Changes to a minibinder against a Sphingomonas hemerythrin domain protein

The target was a hemerythrin domain-containing protein from Sphingomonas sp.

Target sequence: MTPLVSDETRLRARENARTQALPNRVVQLIIDDHNRIERAFEAVRSASTAESQRGAELELANLLNGHAAAEETVIYPELVDNSQHGAAFMGYEEQAATKVQLALLSKLEPLTQDYLDKLEHIRGAVTHHMYQEENSWLVTLERGLLSDDRVRVRARYKEEMRRFAAPAAENERGEDERSVMSWGGAWSDALTG

Starting binder: MESRADYRRRVEAAMDELIEAAKRGTLTPPSFHEIVRRHIPDVDPFSIAVLYIFARIIARRRR

Predicted starting complex, target first:
Amino acid sequence: MTPLVSDETRLRARENARTQALPNRVVQLIIDDHNRIERAFEAVRSASTAESQRGAELELANLLNGHAAAEETVIYPELVDNSQHGAAFMGYEEQAATKVQLALLSKLEPLTQDYLDKLEHIRGAVTHHMYQEENSWLVTLERGLLSDDRVRVRARYKEEMRRFAAPAAENERGEDERSVMSWGGAWSDALTG
Amino acid sequence: MESRADYRRRVEAAMDELIEAAKRGTLTPPSFHEIVRRHIPDVDPFSIAVLYIFARIIARRRR
Repeated sequence: MTPLVSDETRLRARENARTQALPNRVVQLIIDDHNRIERAFEAVRSASTAESQRGAELELANLLNGHAAAEETVIYPELVDNSQHGAAFMGYEEQAATKVQLALLSKLEPLTQDYLDKLEHIRGAVTHHMYQEENSWLVTLERGLLSDDRVRVRARYKEEMRRFAAPAAENERGEDERSVMSWGGAWSDALTG
Repeated sequence: MESRADYRRRVEAAMDELIEAAKRGTLTPPSFHEIVRRHIPDVDPFSIAVLYIFARIIARRRR
């Protein structure tokens, strides 16, 4: 079991990552997205009607899915190339688990205690995931990239994030989008030998 | 007795070979399973799924 870290420790790691990263580098963009994700969780938690909570939930899911896709496509392969295989695998693993948990959240009735408990469980896991990235994985990656690769990686991350930006109404269908378990219709193929 | 560190090393070796297969253009669903089973004979279904996501991404990037 991984020990929980305090909010103070997490925020210190974020500030260290922000100050150690070169200006306008991918780490700063990722931290900005992590802050957006934290605000999106608060919007879901603080919603006072079922309709508004479900709407905020869809916005959160869209943001998490787009952020995850950008990291999985652009960042985590670079971690492997930088000999950070364990971090990459853990990143894929944790984001897959989050997608499953978001799907489960979408089946719970808004405003109920079961819903709020699941929401807090997801928030805690995502917060810890972000801490692992900010505390070491991303700063180490950025320092290991060659100059041309740093430019390319930042540009590709921005492009992928833009692809997944969508209106809240469109994101009501986000729970029907493919999860890691339905990867291009190939999930059953992945499990056969 | 295998530790989490030992398991992680086998995953890392599998990931390296998947990358090499993608670079050679030989990474396919059958070769993915062969590589993974060779490095991690007792791999669990969730880890297989996670590695398959990785494999699809690198196959698109590196071919």

All structures and binding outcomes here came from computer prediction, and none was measured.

Leu51Met against the starting design was a predicted contest that the starting design won by a wide margin. Leu51, in the binder's third helix, had rested on target Phe89, and the mutant could not be placed reliably. Methionine is also hydrophobic, and the contacts did not explain so large a loss.

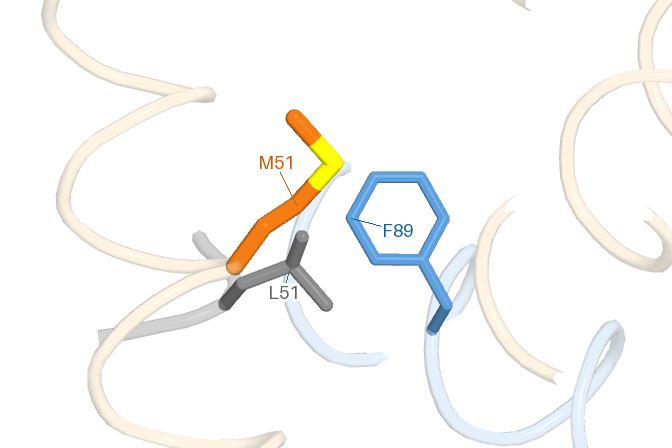
Leu51Met beside target Phe89, with the old side chain gray, the new one orange and target residues blue. Only one of the repeated predictions is pictured each time, with dashes for its possible hydrogen bonds; a bond that most other predictions lack is treated as absent in the text.

Binding-wise, the Phe32Gln + Val50Met + Leu51Gly mutant was predicted to be badly impaired, with no dependable placement. Binder Val50 had nestled against target Phe89, Tyr92 and Glu93, whereas Phe32, in the second helix, only grazed target Ala190. Methionine may have crowded the first site while glycine removed a side chain from target Phe89, but the effects could not be separated.

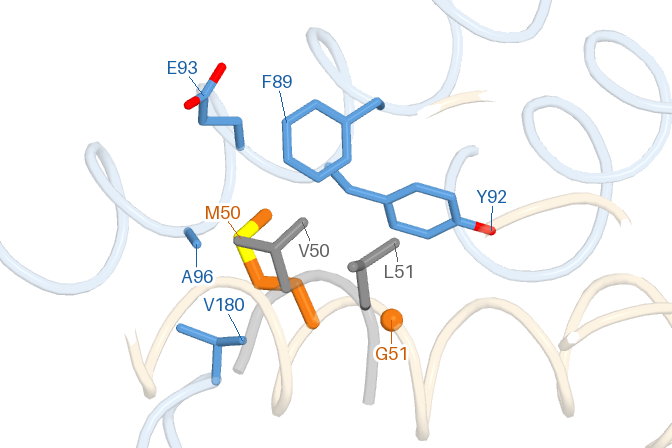
Val50Met and Leu51Gly, laid onto the earlier pose, near target Phe89, Tyr92 and Glu93.

Val11Ser appeared to compromise predicted binding and left the pose uncertain. Val11, in the binder's first helix, had also leaned on target Phe89. A small polar serine probably made a poor cover for that ring.

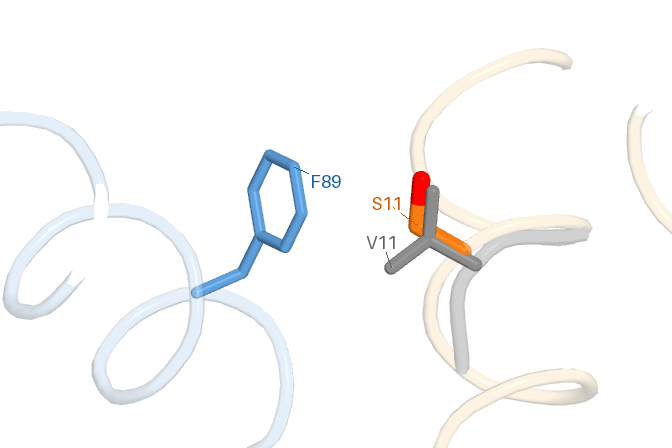
Val11Ser beside target Phe89.

Ile19Tyr + Leu51Phe + Arg62Met seemed to hurt modelled binding, and no clear arrangement emerged. Binder Ile19 and Leu51 had touched target Val80 and Phe89 respectively, while Arg62, in the tail, had no regular partner. The two new rings may have been too bulky, though neither was tested alone.

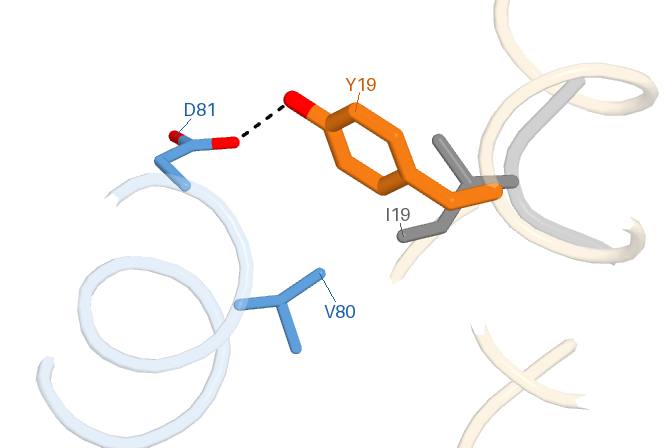
Ile19Tyr near target Val80 and Asp81.

The Arg4Glu mutant was predicted to bind tighter than the incumbent, and replaced it. Neither side chain at this first-helix position held a lasting contact with the target, and binder Tyr52 lost its contact with target Trp183. The contacts therefore did not account for the gain, although glutamate near a helix's amino end generally suits the helix dipole.

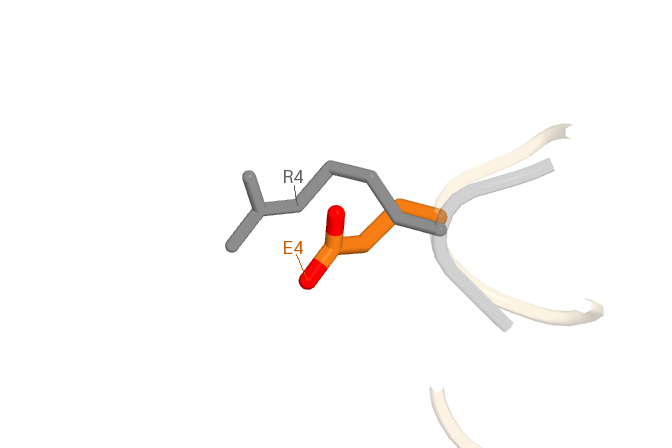
Arg4Glu, with no target residue close enough to be drawn.

Set against the new incumbent, Met15Trp + Ile19Met + Ala49Val was at a large predicted disadvantage and had no trustworthy pose. Binder Met15 had lain against target His85 and Phe89, Ile19 against target Val80, and Ala49 against target Trp187. Enlarging residues 15 and 49 could have pushed the surfaces apart, but no single change could be blamed.

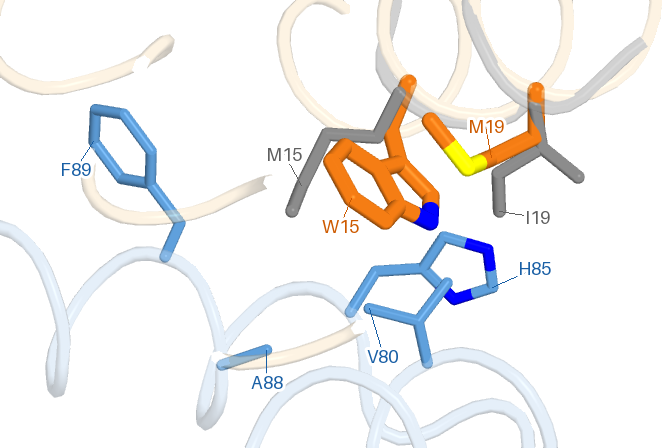
Met15Trp and Ile19Met, laid onto the earlier pose, near target Val80, His85 and Phe89.

Modelled binding of Phe46Lys + Ala49Pro + Arg61Lys was severely impaired, and its position was unresolved. Binder Phe46 had covered target Glu93, Ala96 and Ala97, and Arg61 had touched target Pro77 and paired with target Glu78. Lysine at 46 gave up a broad nonpolar face, and proline at 49 may have distorted the third helix beside target Trp187.

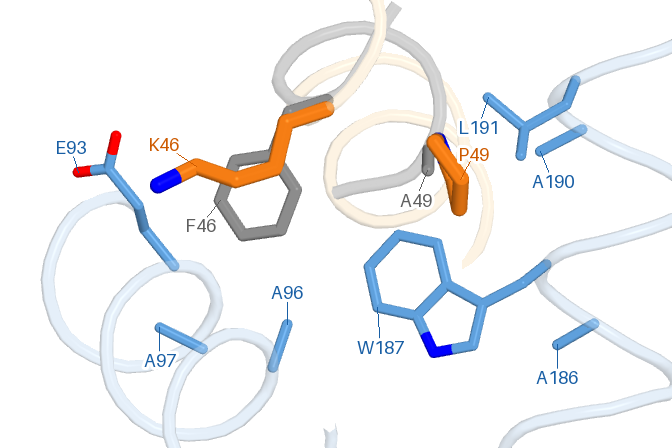
Phe46Lys and Ala49Pro, laid onto the earlier pose, near target Glu93, Ala96, Ala97 and Trp187.

Glu12Gly appeared to boost predicted binding greatly, and was carried forward with Arg4Glu. Glu12, in the binder's first helix, had pressed on target His85, which glycine only brushed, and binder Met15 now also reached target Val80. Glycine usually costs helix stability, but removing the side chain perhaps let this helix settle more comfortably.

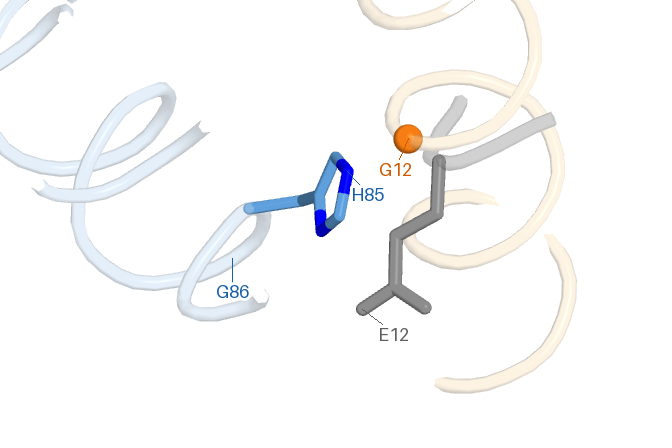
Glu12Gly beside target His85 and Gly86.

Phe54Leu seemed to hurt computed binding badly. The third-helix ring had sat against target Val80 and Tyr92, and with leucine no convincing complex formed. Hydrophobicity alone was evidently insufficient, which suggested that the ring's size and shape mattered.

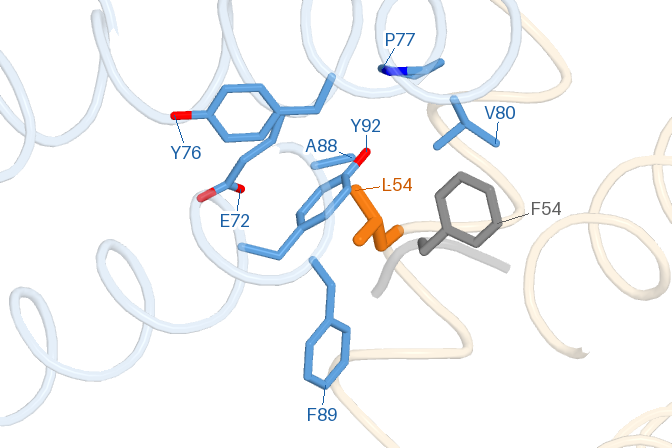
Phe54Leu, laid onto the earlier pose, among target residues including Val80, Phe89 and Tyr92.

The Tyr52Leu mutant was expected to bind more weakly than the incumbent. Tyrosine in this third-helix position had touched target Trp187, Ala190 and Leu191, and leucine kept the first and last. Binder Arg61 also lost the salt bridge it had by then formed with target Asp81 and came near the like charge of target Arg156. Those distant shifts may have contributed as much as the local one.

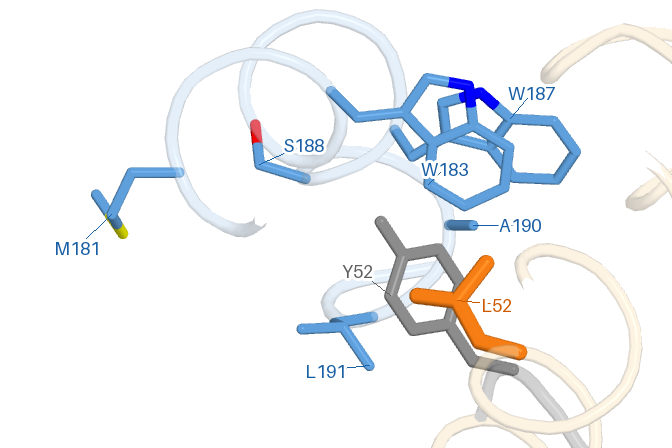
Tyr52Leu near target Trp187, Ala190 and Leu191.

Between Met15Val + Ala55Leu + Arg61Leu and the incumbent, the prediction strongly favored the incumbent. Binder Met15 had spanned target Val80, His85 and Phe89, a long reach for valine, and leucine at 61 could not pair with target Asp81. Binder Ala55 had made no consistent target contact. The mutant could not be docked with any assurance, and the cost could not be apportioned.

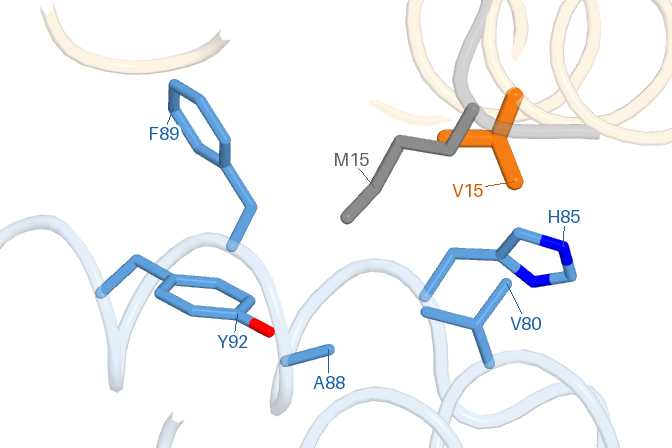
Met15Val, laid onto the earlier pose, near target Val80, His85 and Phe89.

Binding-wise, Tyr52Lys was predicted to be essentially unchanged, and the incumbent stayed. Lysine gave up tyrosine's contacts with target Trp187, Ala190 and Leu191, but lay along target Trp183 and Gly184 and hydrogen-bonded to the Trp183 backbone. Position 52 thus seemed not to need a ring, perhaps because lysine found compensating contacts that leucine had not.

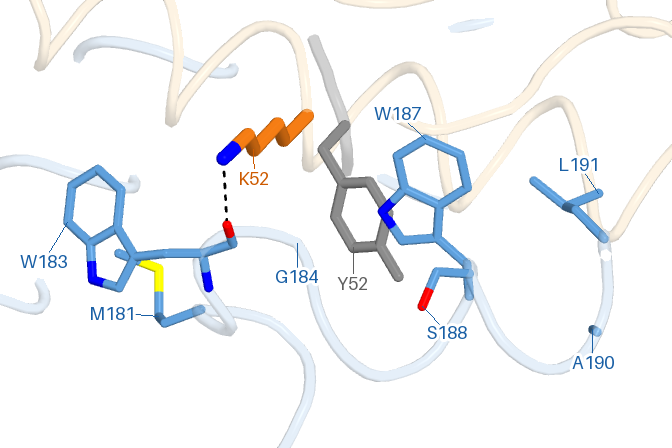
Tyr52Lys near target Trp183, Gly184 and Trp187.

Leu27Met + Val50Asp + Arg60Met appeared to compromise modelled binding severely, leaving no reliable pose. Of these binder residues, only Val50 had been in regular contact with the target. Aspartate there would put a negative charge against target Phe89 and Tyr92 and beside target Glu93, making it the likeliest cause, though it was not isolated.

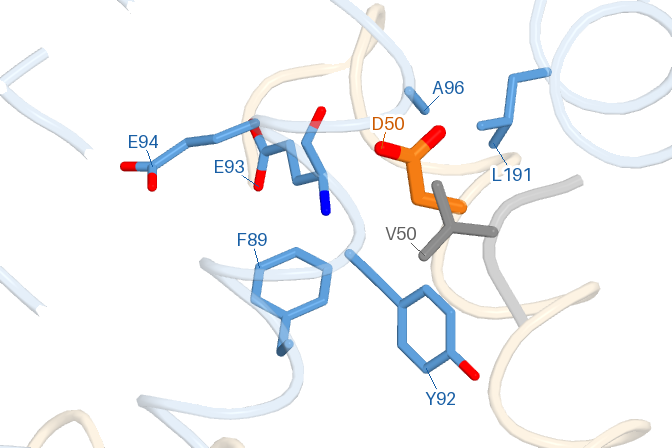
Val50Asp near target Phe89, Tyr92 and Glu93.

Asp16Phe seemed to do great harm to predicted binding, and the placement became doubtful. Asp16, in the binder's first helix, had touched target His85 and hydrogen-bonded to it. Phenylalanine could not make that bond, and its bulk may have fitted poorly beside the histidine.

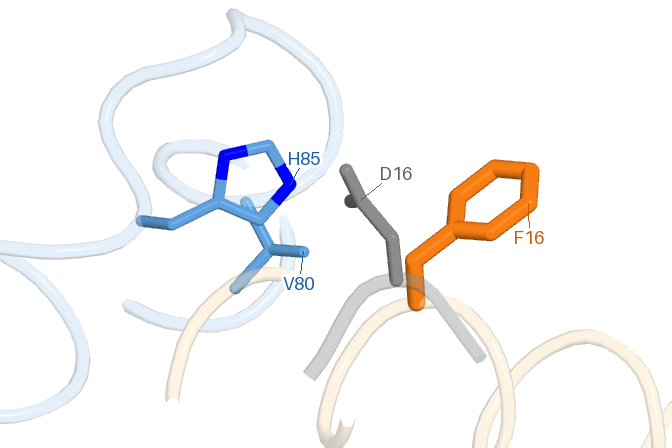
Asp16Phe near target Val80 and His85.

The Phe54Trp mutant was predicted to bind far more weakly than the incumbent, again without a credible pose. Since both smaller leucine and larger tryptophan had fared badly, the space against target Val80 and Tyr92 appeared closely matched to phenylalanine.

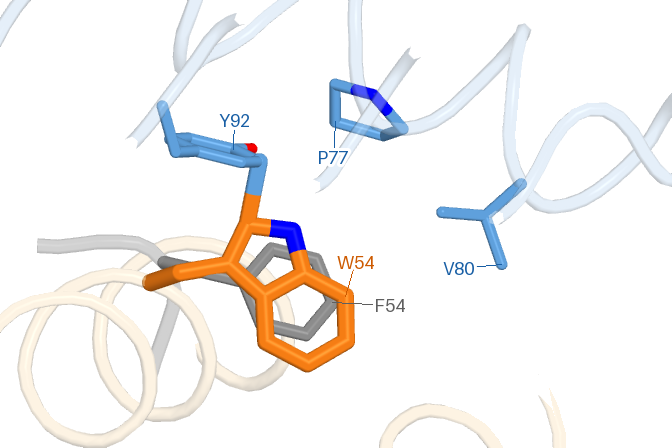
Phe54Trp near target Pro77, Val80 and Tyr92.

Arg8Glu + Leu51Met + Ile57Lys held the predicted advantage over the incumbent, and all three changes were kept. The binder shifted on the target. Its Arg8 had formed a salt bridge with target Glu93, whereas Glu8 lay against target Gly86, Ala87 and Met90 and hydrogen-bonded to target Trp137. Binder Glu4 now reached target Met90 and hydrogen-bonded to target His128 and Gln132. Binder Met51 still touched target Phe89, and Lys57 kept isoleucine's contact with target Tyr92 but not those with Glu72 and Thr73. Binder Met15 let go of target Val80 and His85, and Asp16 lost its hydrogen bond to that histidine.

The new polar bonds plausibly outweighed these losses, but no one change could take the credit. Leu51Met had been very costly alone in the starting design, so its effect seemed to depend on the surrounding sequence or pose.

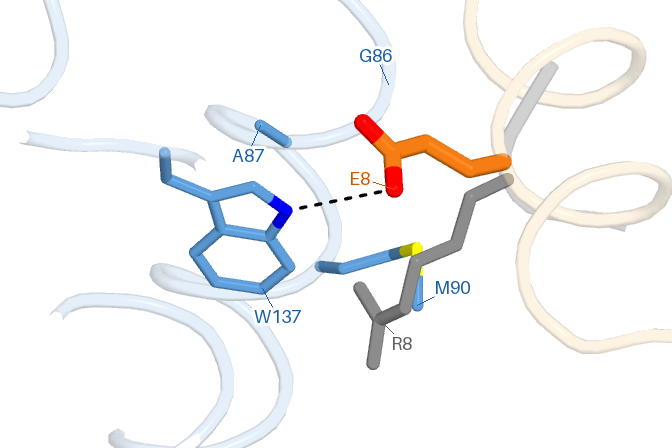
Arg8Glu, with the old binder laid onto the new pose, near target Gly86, Ala87, Met90 and Trp137.

The best design overall carried Arg4Glu + Arg8Glu + Glu12Gly + Leu51Met + Ile57Lys. It was predicted to bind far better than the start, with a confidently modelled interface.

Final binder: MESEADYERRVGAAMDELIEAAKRGTLTPPSFHEIVRRHIPDVDPFSIAVMYIFARKIARRRR

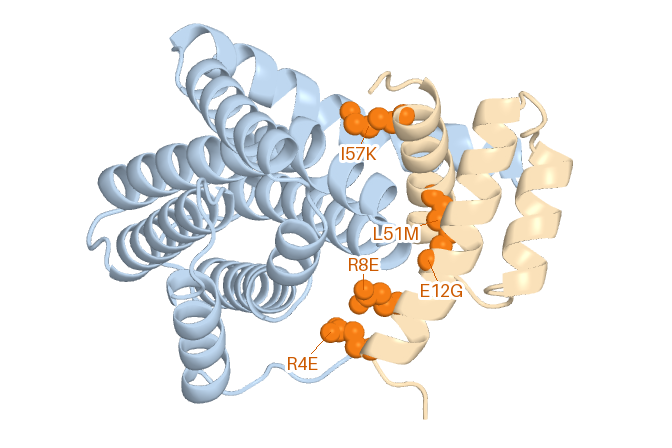
The final complex, with the target pale blue, the binder pale orange and side chains differing from the start as orange spheres.

The predictions favored, above all, well-fitted nonpolar cover for target Val80, Phe89 and Tyr92. Binder Val11, Met15, Val50, Met51 and Phe54 gathered around target Phe89, Ile19 and Ile58 met target Val80, and Val50, Phe54 and Lys57 met target Tyr92. The clearest preferences were phenylalanine at binder position 54 and nonpolar valine over serine at 11. Binder Phe46 over target Ala96 and Ala97, and small Ala49 against target Trp187, extended the surface, although they were changed only in combinations.

Around this core, the models favored glutamates at binder positions 4 and 8, facing target His128, Gln132 and Trp137, glycine over glutamate at 12, and aspartate over phenylalanine at 16. The final model also paired binder Arg61 and Arg63 with target Asp81, and position 52 accepted tyrosine or lysine better than leucine. The predictions argued against resizing Phe54 or putting bulk beside target His85 and, more tentatively, against a charge at position 50 or a proline within the third helix.